# A nanobody against a GNAT acetyltransferase

The surface this nanobody covers belongs to a GNAT-family acetyltransferase from Cyanophyceae. It combines two aromatic side chains on a helix, a stretch of strand with exposed leucines, and a positively charged loop leading into another helix. All structures and effects on binding here are computed, not measured.

Target: MQVTLASLEDLDEVSRLFDQYRVFYNQSSDLDAATKFLQERFQNQDSTVLIARDCDRVVGFTQLYPSFSSVSMKRVWILNDLFVDALYRKQGIAKLLMNAAEQSDLF

Starting nanobody: EVQLVESGGGVVQPGGSLRLSCVASRITIRFRAMAWYRQTPGNQRDWLATINIPGNPNYADSVKGRFTVSRDNAKNTVYLQMNSLRPEDTALYYCRDLVDDYWGQGTLVTVSS

Co-folded model of the target and the binder:
């Protein structure tokens, strides 16, 4: 089980999981819209996505959005999304993704 | 073992209010979207509200304007404030962790005169 930073090479795999995430939150499935949204985030570099892999399969992701703290006058990252594939839940993958985000100083 | 424990249910008259609590143990909810559902006998669990990681809520049309979901990450607790209760709100109410799909045992709400 390995956590890596997602890029455009991962777009299709992350998009399938992101569509499942949205359905899990009571939205209609729309893979084309999910893919377009994520492609824009990668191209504009206005999110950070970490992915968990089991061999070649993406099994979870977390997405952080950039923001700012006016009081500290610093960029901060907001953890907005955390999702684990239904077949991989309750196996510590959420914790693995969170630990990776924390070690990368994205919080 | 991970547990979600709902409380705050009871018997209330129509038009009344209740506040439900869901306390998590052996997981932290800080980075987890959480949701409330309810179930009447013989029916599937109905989604009511979700509160995402940043704290933004979303509601089913049937409860919008009457129910408010909130979270207190320091207390590892999610709340459902239920106002203007109606007899059709009588149900077993569950909280759910949307990341690993943990469920609570439910707390019963009865709305009757």
């Amino acid at each position: 089980m390995q956590v890596t930073l997602a890029s455009l090479e991962d777009l299709d795999e992350v998009s399938r999981l992101f569509d499942q995430y949205r359905v899990f939150y009571n939205q209609s499935s729309d893979l084309d819209a999910a893919t377009k949204f994520l492609q824009e985030r990668f191209q504009n570099q206005d999110s950070t996505v970490l992915i968990a892999r089991d061999c070649d399969r993406v099994v979870g992701f977390t997405q952080l959005y950039p923001s700012f703290s006016s009081v500290s006058m610093k960029r901060v990252w907001i953890l907005n999304d955390l999702f684990v594939d239904a077949l991989y839940r309750k196996q510590g993958i959420a914790k693995l993704l969170m630990n990776a985000a924390e070690q990368s100083d994205l919080f | 073992e991970v547990q979600l424990v709902e409380s705050g249910g009871g018997v209330v008259q129509p038009g009344g209010s209740l506040r439900l609590s869901c306390v998590a143990s052996r997981i932290t909810i800080r980075f987890r979207a959480m949701a409330w559902y309810r179930q009447t006998p013989g029916n599937q669990r109905d989604w009511l509200a979700t509160i995402n990681i940043p704290g933004n809520p979303n509601y089913a049309d049937s409860v919008k304007g009457r129910f408010t979901v909130s979270r207190d990450n320091a207390k590892n607790t999610v709340y459902l404030q239920m106002n203007s209760l109606r007899p059709e709100d009588t149900a077993l109410y569950y909280c759910r962790d949307l990341v690993d799909d943990y469920w609570g045992q439910g707390t019963l709400v009865t709305v009757s005169s």

Numbering is sequential along each chain and follows no antibody scheme. Initially, the binder's A33, T50, R96 and L98 gather around the target's aromatic pair, F24 and Y25. Binder residues F31, I53, P54 and V99 cover the target's strand from L79 to L82, while the binder's D100 and Y102 meet loop residue K90.

## R32Y/D100E

After R32Y/D100E, the predicted affinity is about the same. In CDR1, R32 only grazes the target's A94, whereas tyrosine rests on target M98. In CDR3, E100 preserves the hydrogen bond to the target's K90 backbone and also reaches A94. Binder D101 gains a salt bridge to target R89. These additions bring no net benefit, so the starting design stays.

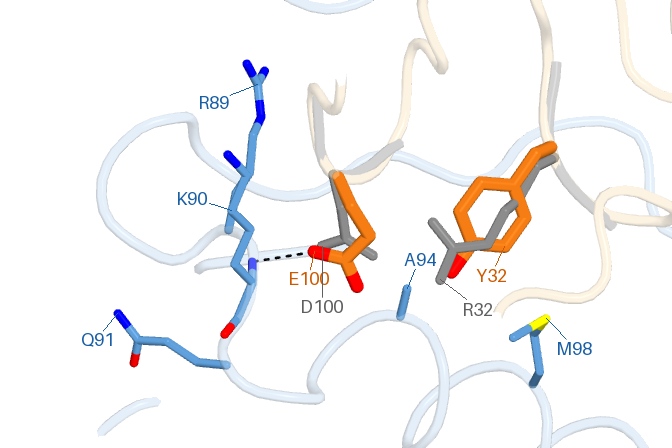
D100E and R32Y near target R89, K90, A94 and M98, with old side chains gray, new ones orange and target residues blue. Only one of the repeated predictions is pictured each time, with dashes for its possible hydrogen bonds; only those that persist from model to model count as bonds in the text.

## L98A/D100N/Y102F

When L98A/D100N/Y102F is introduced into CDR3, the modelled complex is far weaker. Alanine keeps the target's F24 but cannot reach Y25, and N100 loses the hydrogen bond to target K90, against which F102 still lies. New contacts elsewhere with the aromatic pair apparently cannot compensate for the lost bulk and polar anchoring.

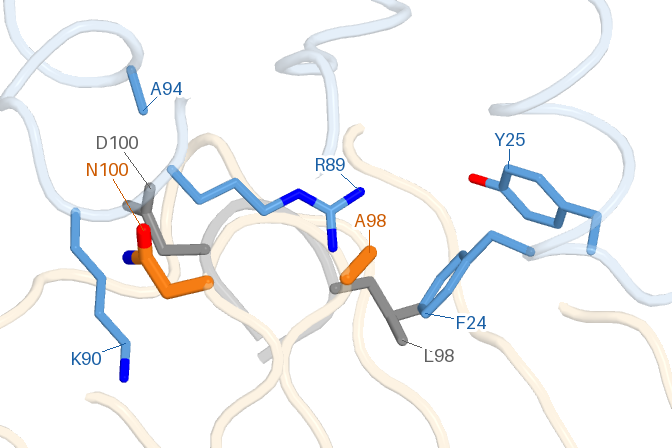
L98A and D100N with target F24, Y25, R89 and K90.

## A33V/N56R/L98M

In predicted binding, A33V/N56R/L98M is an improvement over the starting design. V33 in CDR1 still touches the target's Y25, M98 in CDR3 still spans F24 and Y25, and position 56 makes no lasting contact either way. Binder D101 gains a salt bridge to target R89, while T50 and R96 leave the aromatic pair. The new nonpolar side chains may fit the rings better, though credit cannot be divided. All three replacements are carried forward.

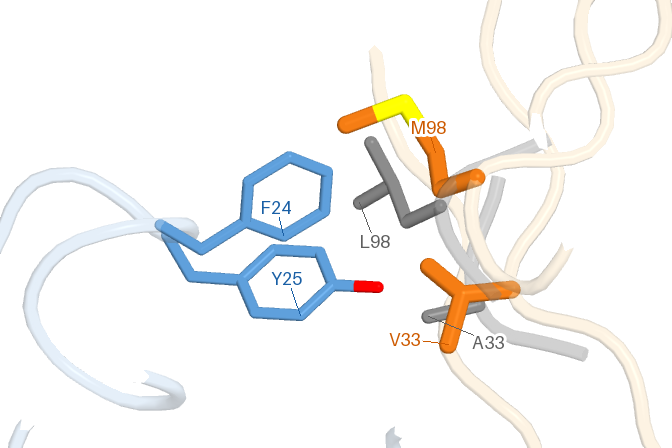
L98M and A33V beside target F24 and Y25.

## I53W

I53W leaves the binder's predicted hold far looser than that of the best design so far. This CDR2 isoleucine lies across the target's L79, D81 and L82, but tryptophan only brushes L79, and neighboring P54 loses target N80. The rigid ring is probably too large to settle against the strand.

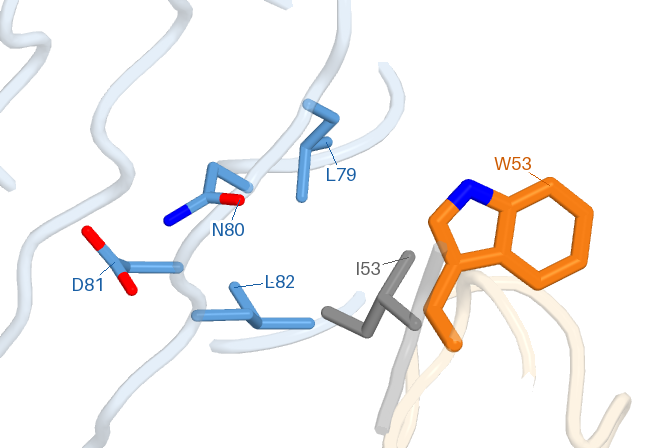
I53W against target L79, N80, D81 and L82.

## T28D/I53L

After T28D/I53L, the predicted affinity is higher. Position 28 in CDR1 stays clear of the target, while L53 adds target N80 to the strand residues that isoleucine covers. Binder D101 also settles against target R89. Leucine's different branching plausibly suits the strand, although D28 may contribute indirectly. Both replacements are kept.

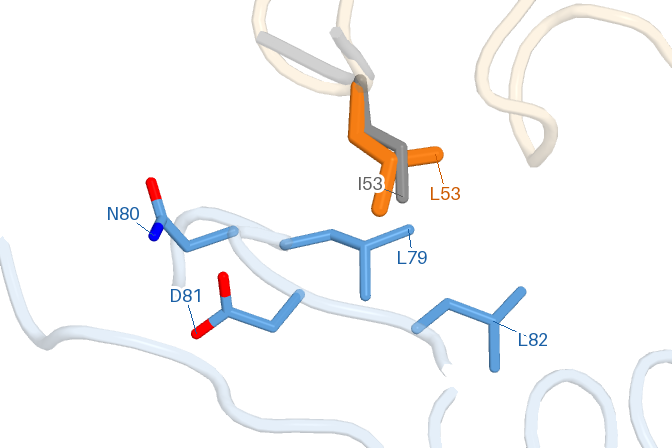
I53L along the target strand from L79 to L82.

## V99M

When V99M is introduced, the complex is predicted to be far weaker. In CDR3, V99 rests on the target's L82; with methionine, no reliable binding arrangement emerges. Both side chains are nonpolar, which suggests that this spot needs valine's compact shape.

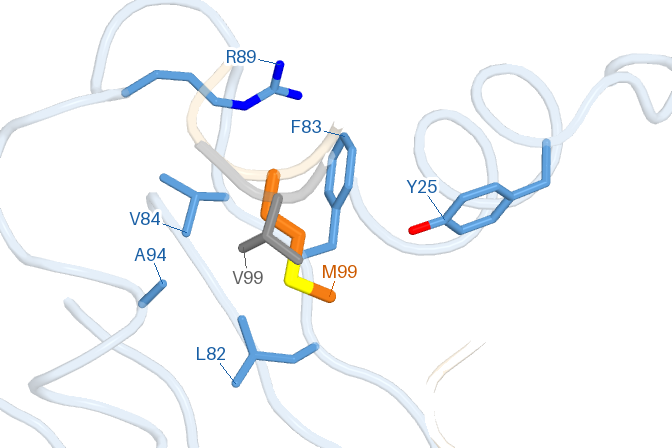
V99M near target L82, F83 and V84.

## D101E/Y102F

For modelled binding, D101E/Y102F is a large step backward from the best design so far. E101 retains the salt bridge to the target's R89 but loses a backbone hydrogen bond to K90. F102 contacts K90 as tyrosine does, without the hydroxyl. The longer acid may shift the end of CDR3, though either replacement could be responsible.

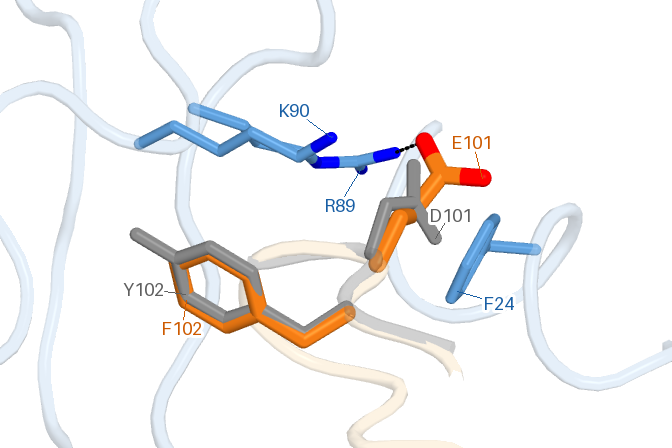
D101E and Y102F beside target R89 and K90.

## F31R/D101E

F31R/D101E leaves the computed hold far looser. In CDR1, F31 covers the target's L79 and M98, a greasy patch that should suit arginine poorly. However, D101 at the basic loop changes too, and the mutant has no dependable placement from which to judge either replacement.

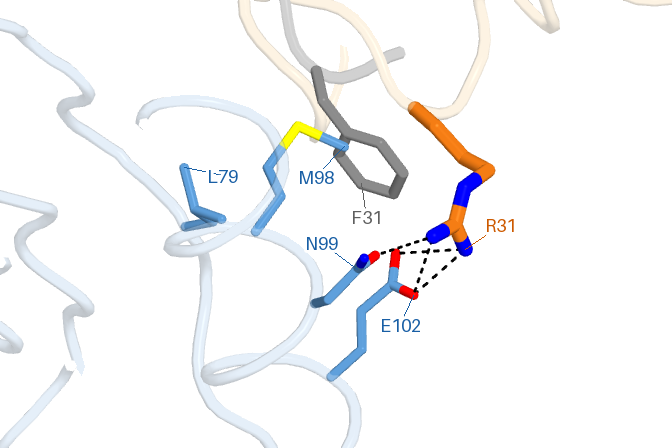
F31R near target L79 and M98.

## V33L/L53I/D101N

After V33L/L53I/D101N, the expected affinity is far lower. The mutant enlarges the side chain facing the target's Y25, restores isoleucine on the strand and removes the charge paired with target R89. It cannot be placed with confidence, so the cause remains open.

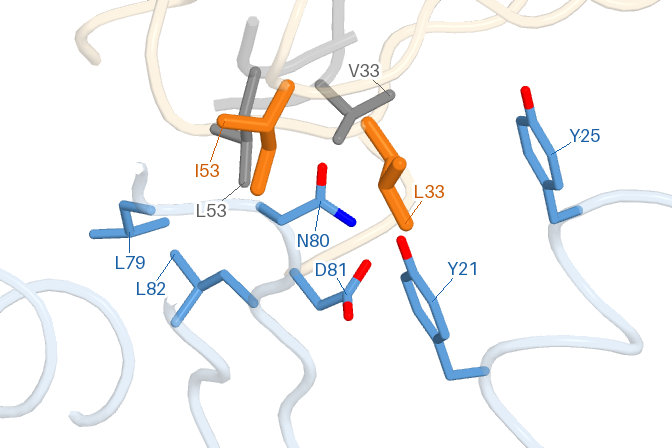
L53I and V33L with target Y25 and L79 to L82.

## Y102E

When Y102E is introduced, the modelled complex is weaker. An acid beside the target's K90 looks attractive, yet E102 merely lies against it, as tyrosine does, and binder D101 loses its contact and salt bridge with target R89. Tyrosine may help hold its neighbor in position.

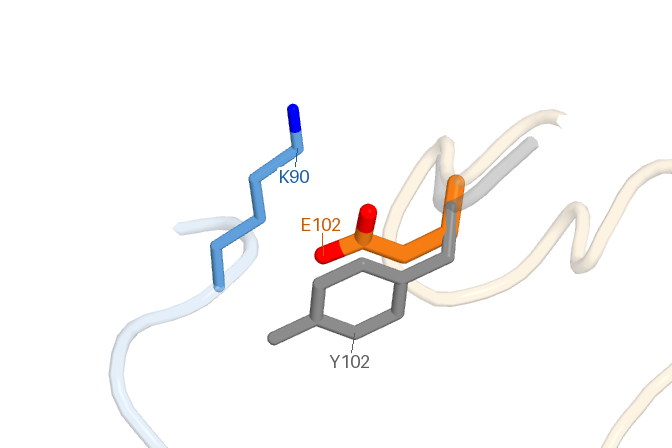
Y102E beside target K90.

## T50Y

In predicted binding, T50Y is a gain over the best design so far. In CDR2, T50 has no stable contact with the target, while tyrosine reaches the target's Y25. This single replacement probably helps by filling a gap with a broad aromatic face, and it is carried forward.

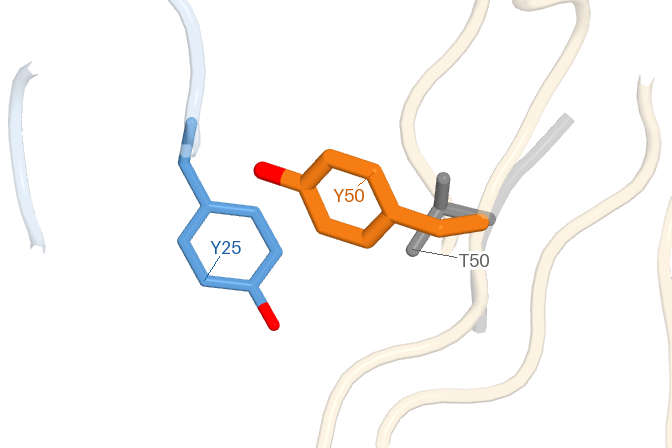
T50Y next to target Y25.

## V33A/Y50T/D100R

V33A/Y50T/D100R leaves the predicted hold far looser, with no trustworthy placement on the target. Two side chains touching the target's Y25 shrink, and the acid bonded to the K90 backbone becomes a base. Repulsion from target R89 and K90 is plausible, but this mutant alone cannot separate the effects.

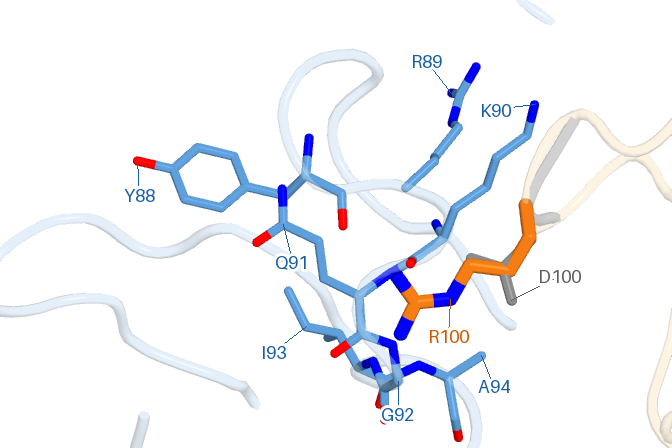
D100R near target R89 and K90, with the mutant superposed on the earlier design's pose.

## Y50S/Y102I

After Y50S/Y102I, the computed affinity is far lower. S50 no longer reaches the target's Y25, and I102 only skims K90. Both positions give up a broad ring, and the lost packing probably explains the decline, in unknown shares.

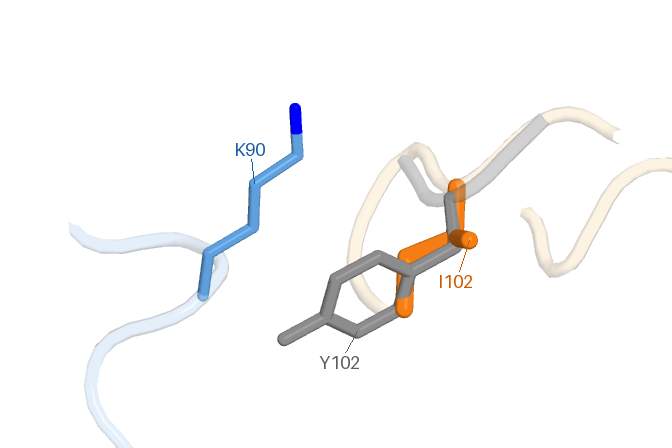
Y102I beside target K90.

## P54M/V99F

When P54M/V99F is introduced, the predicted complex is far weaker and has no well-defined arrangement. Both original residues sit on the target's strand, P54 at N80 and V99 at L82. Phenylalanine may crowd position 99, as methionine seems to, while losing proline may loosen CDR2.

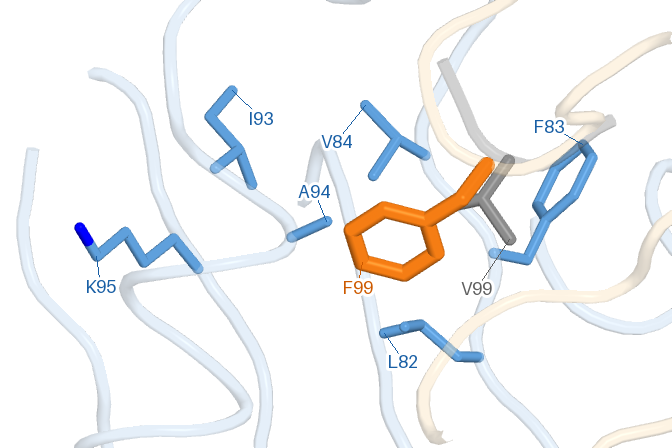
V99F near target L82, F83 and V84, with the mutant superposed on the earlier design's pose.

## V33M

For modelled binding, V33M is a step backward from the best design so far. Methionine touches the target's Y25 just as valine does, so the contacts offer no explanation. A long, flexible chain may simply fit less snugly.

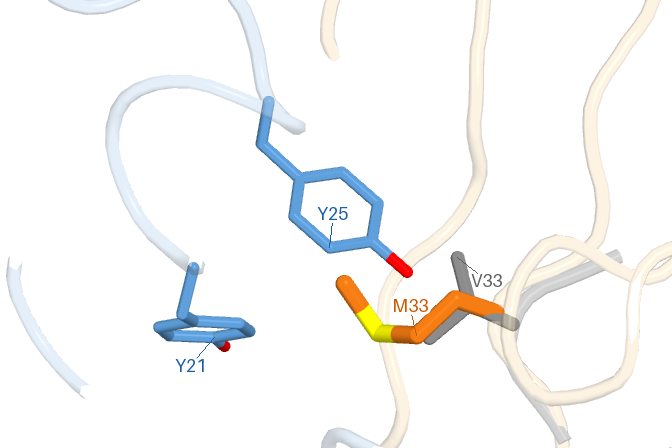
V33M near target Y21 and Y25.

## V33A/Y50T

V33A/Y50T leaves the predicted hold looser. Both smaller side chains only graze the target's Y25, and binder L53 loses target D81, suggesting that packing around Y25 also steadies CDR2. Adding D100R to this same pair gives the much larger loss seen earlier, which implicates arginine at the basic loop.

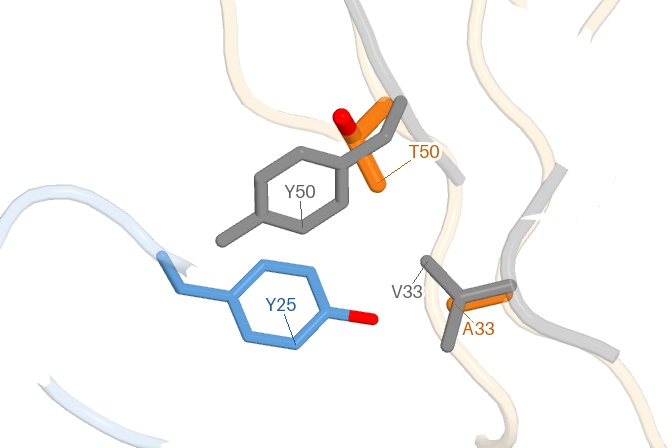
V33A and Y50T around target Y25.

## R32Y/L53Y/P54I

After R32Y/L53Y/P54I, the predicted affinity is far lower. Y32 again reaches the target's M98, but Y53 loses D81 and L82, and I54 leaves N80. Binder D100 also stops resting against target K90. As with tryptophan, a ring at 53 seems to fit poorly, though the other replacements may contribute.

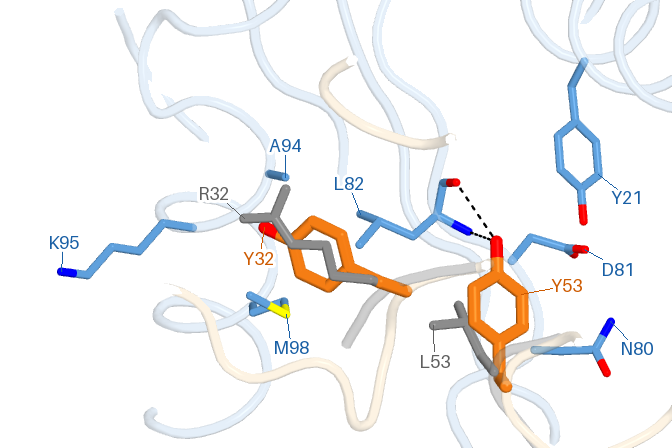
L53Y and R32Y with target N80, D81, L82 and M98.

## V99L/D101Q/Y102H

When V99L/D101Q/Y102H is introduced, the modelled complex is far weaker and the binder sits differently. L99 meets the target's V76 instead of L82, Q101 trades R89 and K90 for F107, and H102 finds no consistent partner. Changing these residues together apparently removes CDR3's anchorage.

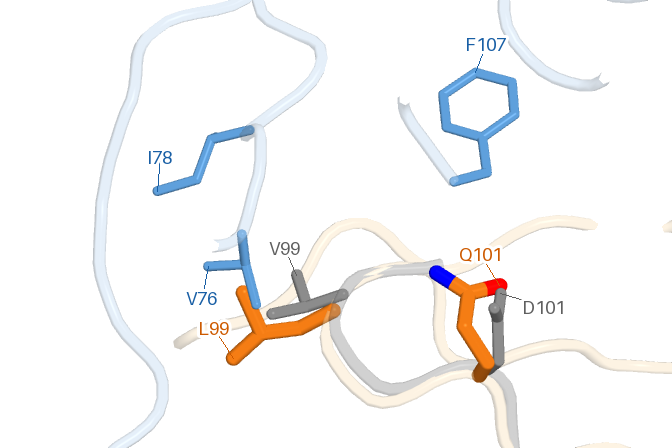
V99L and D101Q near target V76, I78 and F107, with the old binder superposed on the new pose.

## The resulting design

The best design overall carries T28D/A33V/T50Y/I53L/N56R/L98M. It is predicted to bind far better than the starting nanobody, with a confidently modelled interface.

Final nanobody: EVQLVESGGGVVQPGGSLRLSCVASRIDIRFRVMAWYRQTPGNQRDWLAYINLPGRPNYADSVKGRFTVSRDNAKNTVYLQMNSLRPEDTALYYCRDMVDDYWGQGTLVTVSS

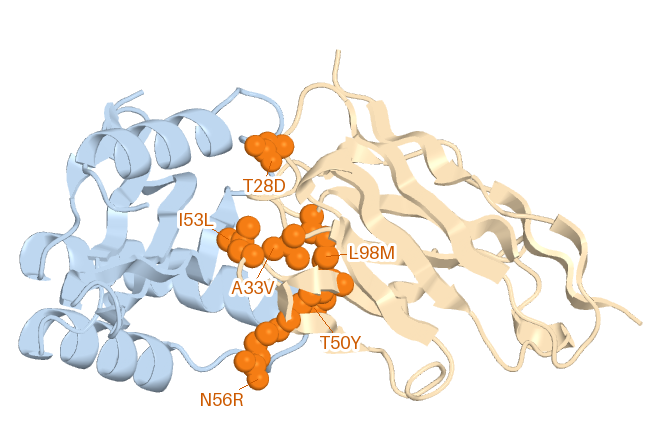
The final complex, with the target pale blue, the binder pale orange and side chains that differ from the start as orange spheres.

## What this target wants from a binder

Around the target's F24 and Y25, the predictions favor close nonpolar packing from the binder: compact valine at 33, an aromatic ring at 50 and methionine at 98. Along the target's strand, they favor leucine at 53 and valine at 99. The binder's F31 and P54 complete this face, although neither is tested alone.

At the target's R89 and K90, they favor an acid at binder position 100, aspartate at 101 and tyrosine at 102. Every mutant that alters D101 fares much worse in the model, always alongside other replacements.

The predictions argue against rings at 53, larger side chains at 99, methionine at 33, small residues at 50, arginine at 100 and glutamate at 102.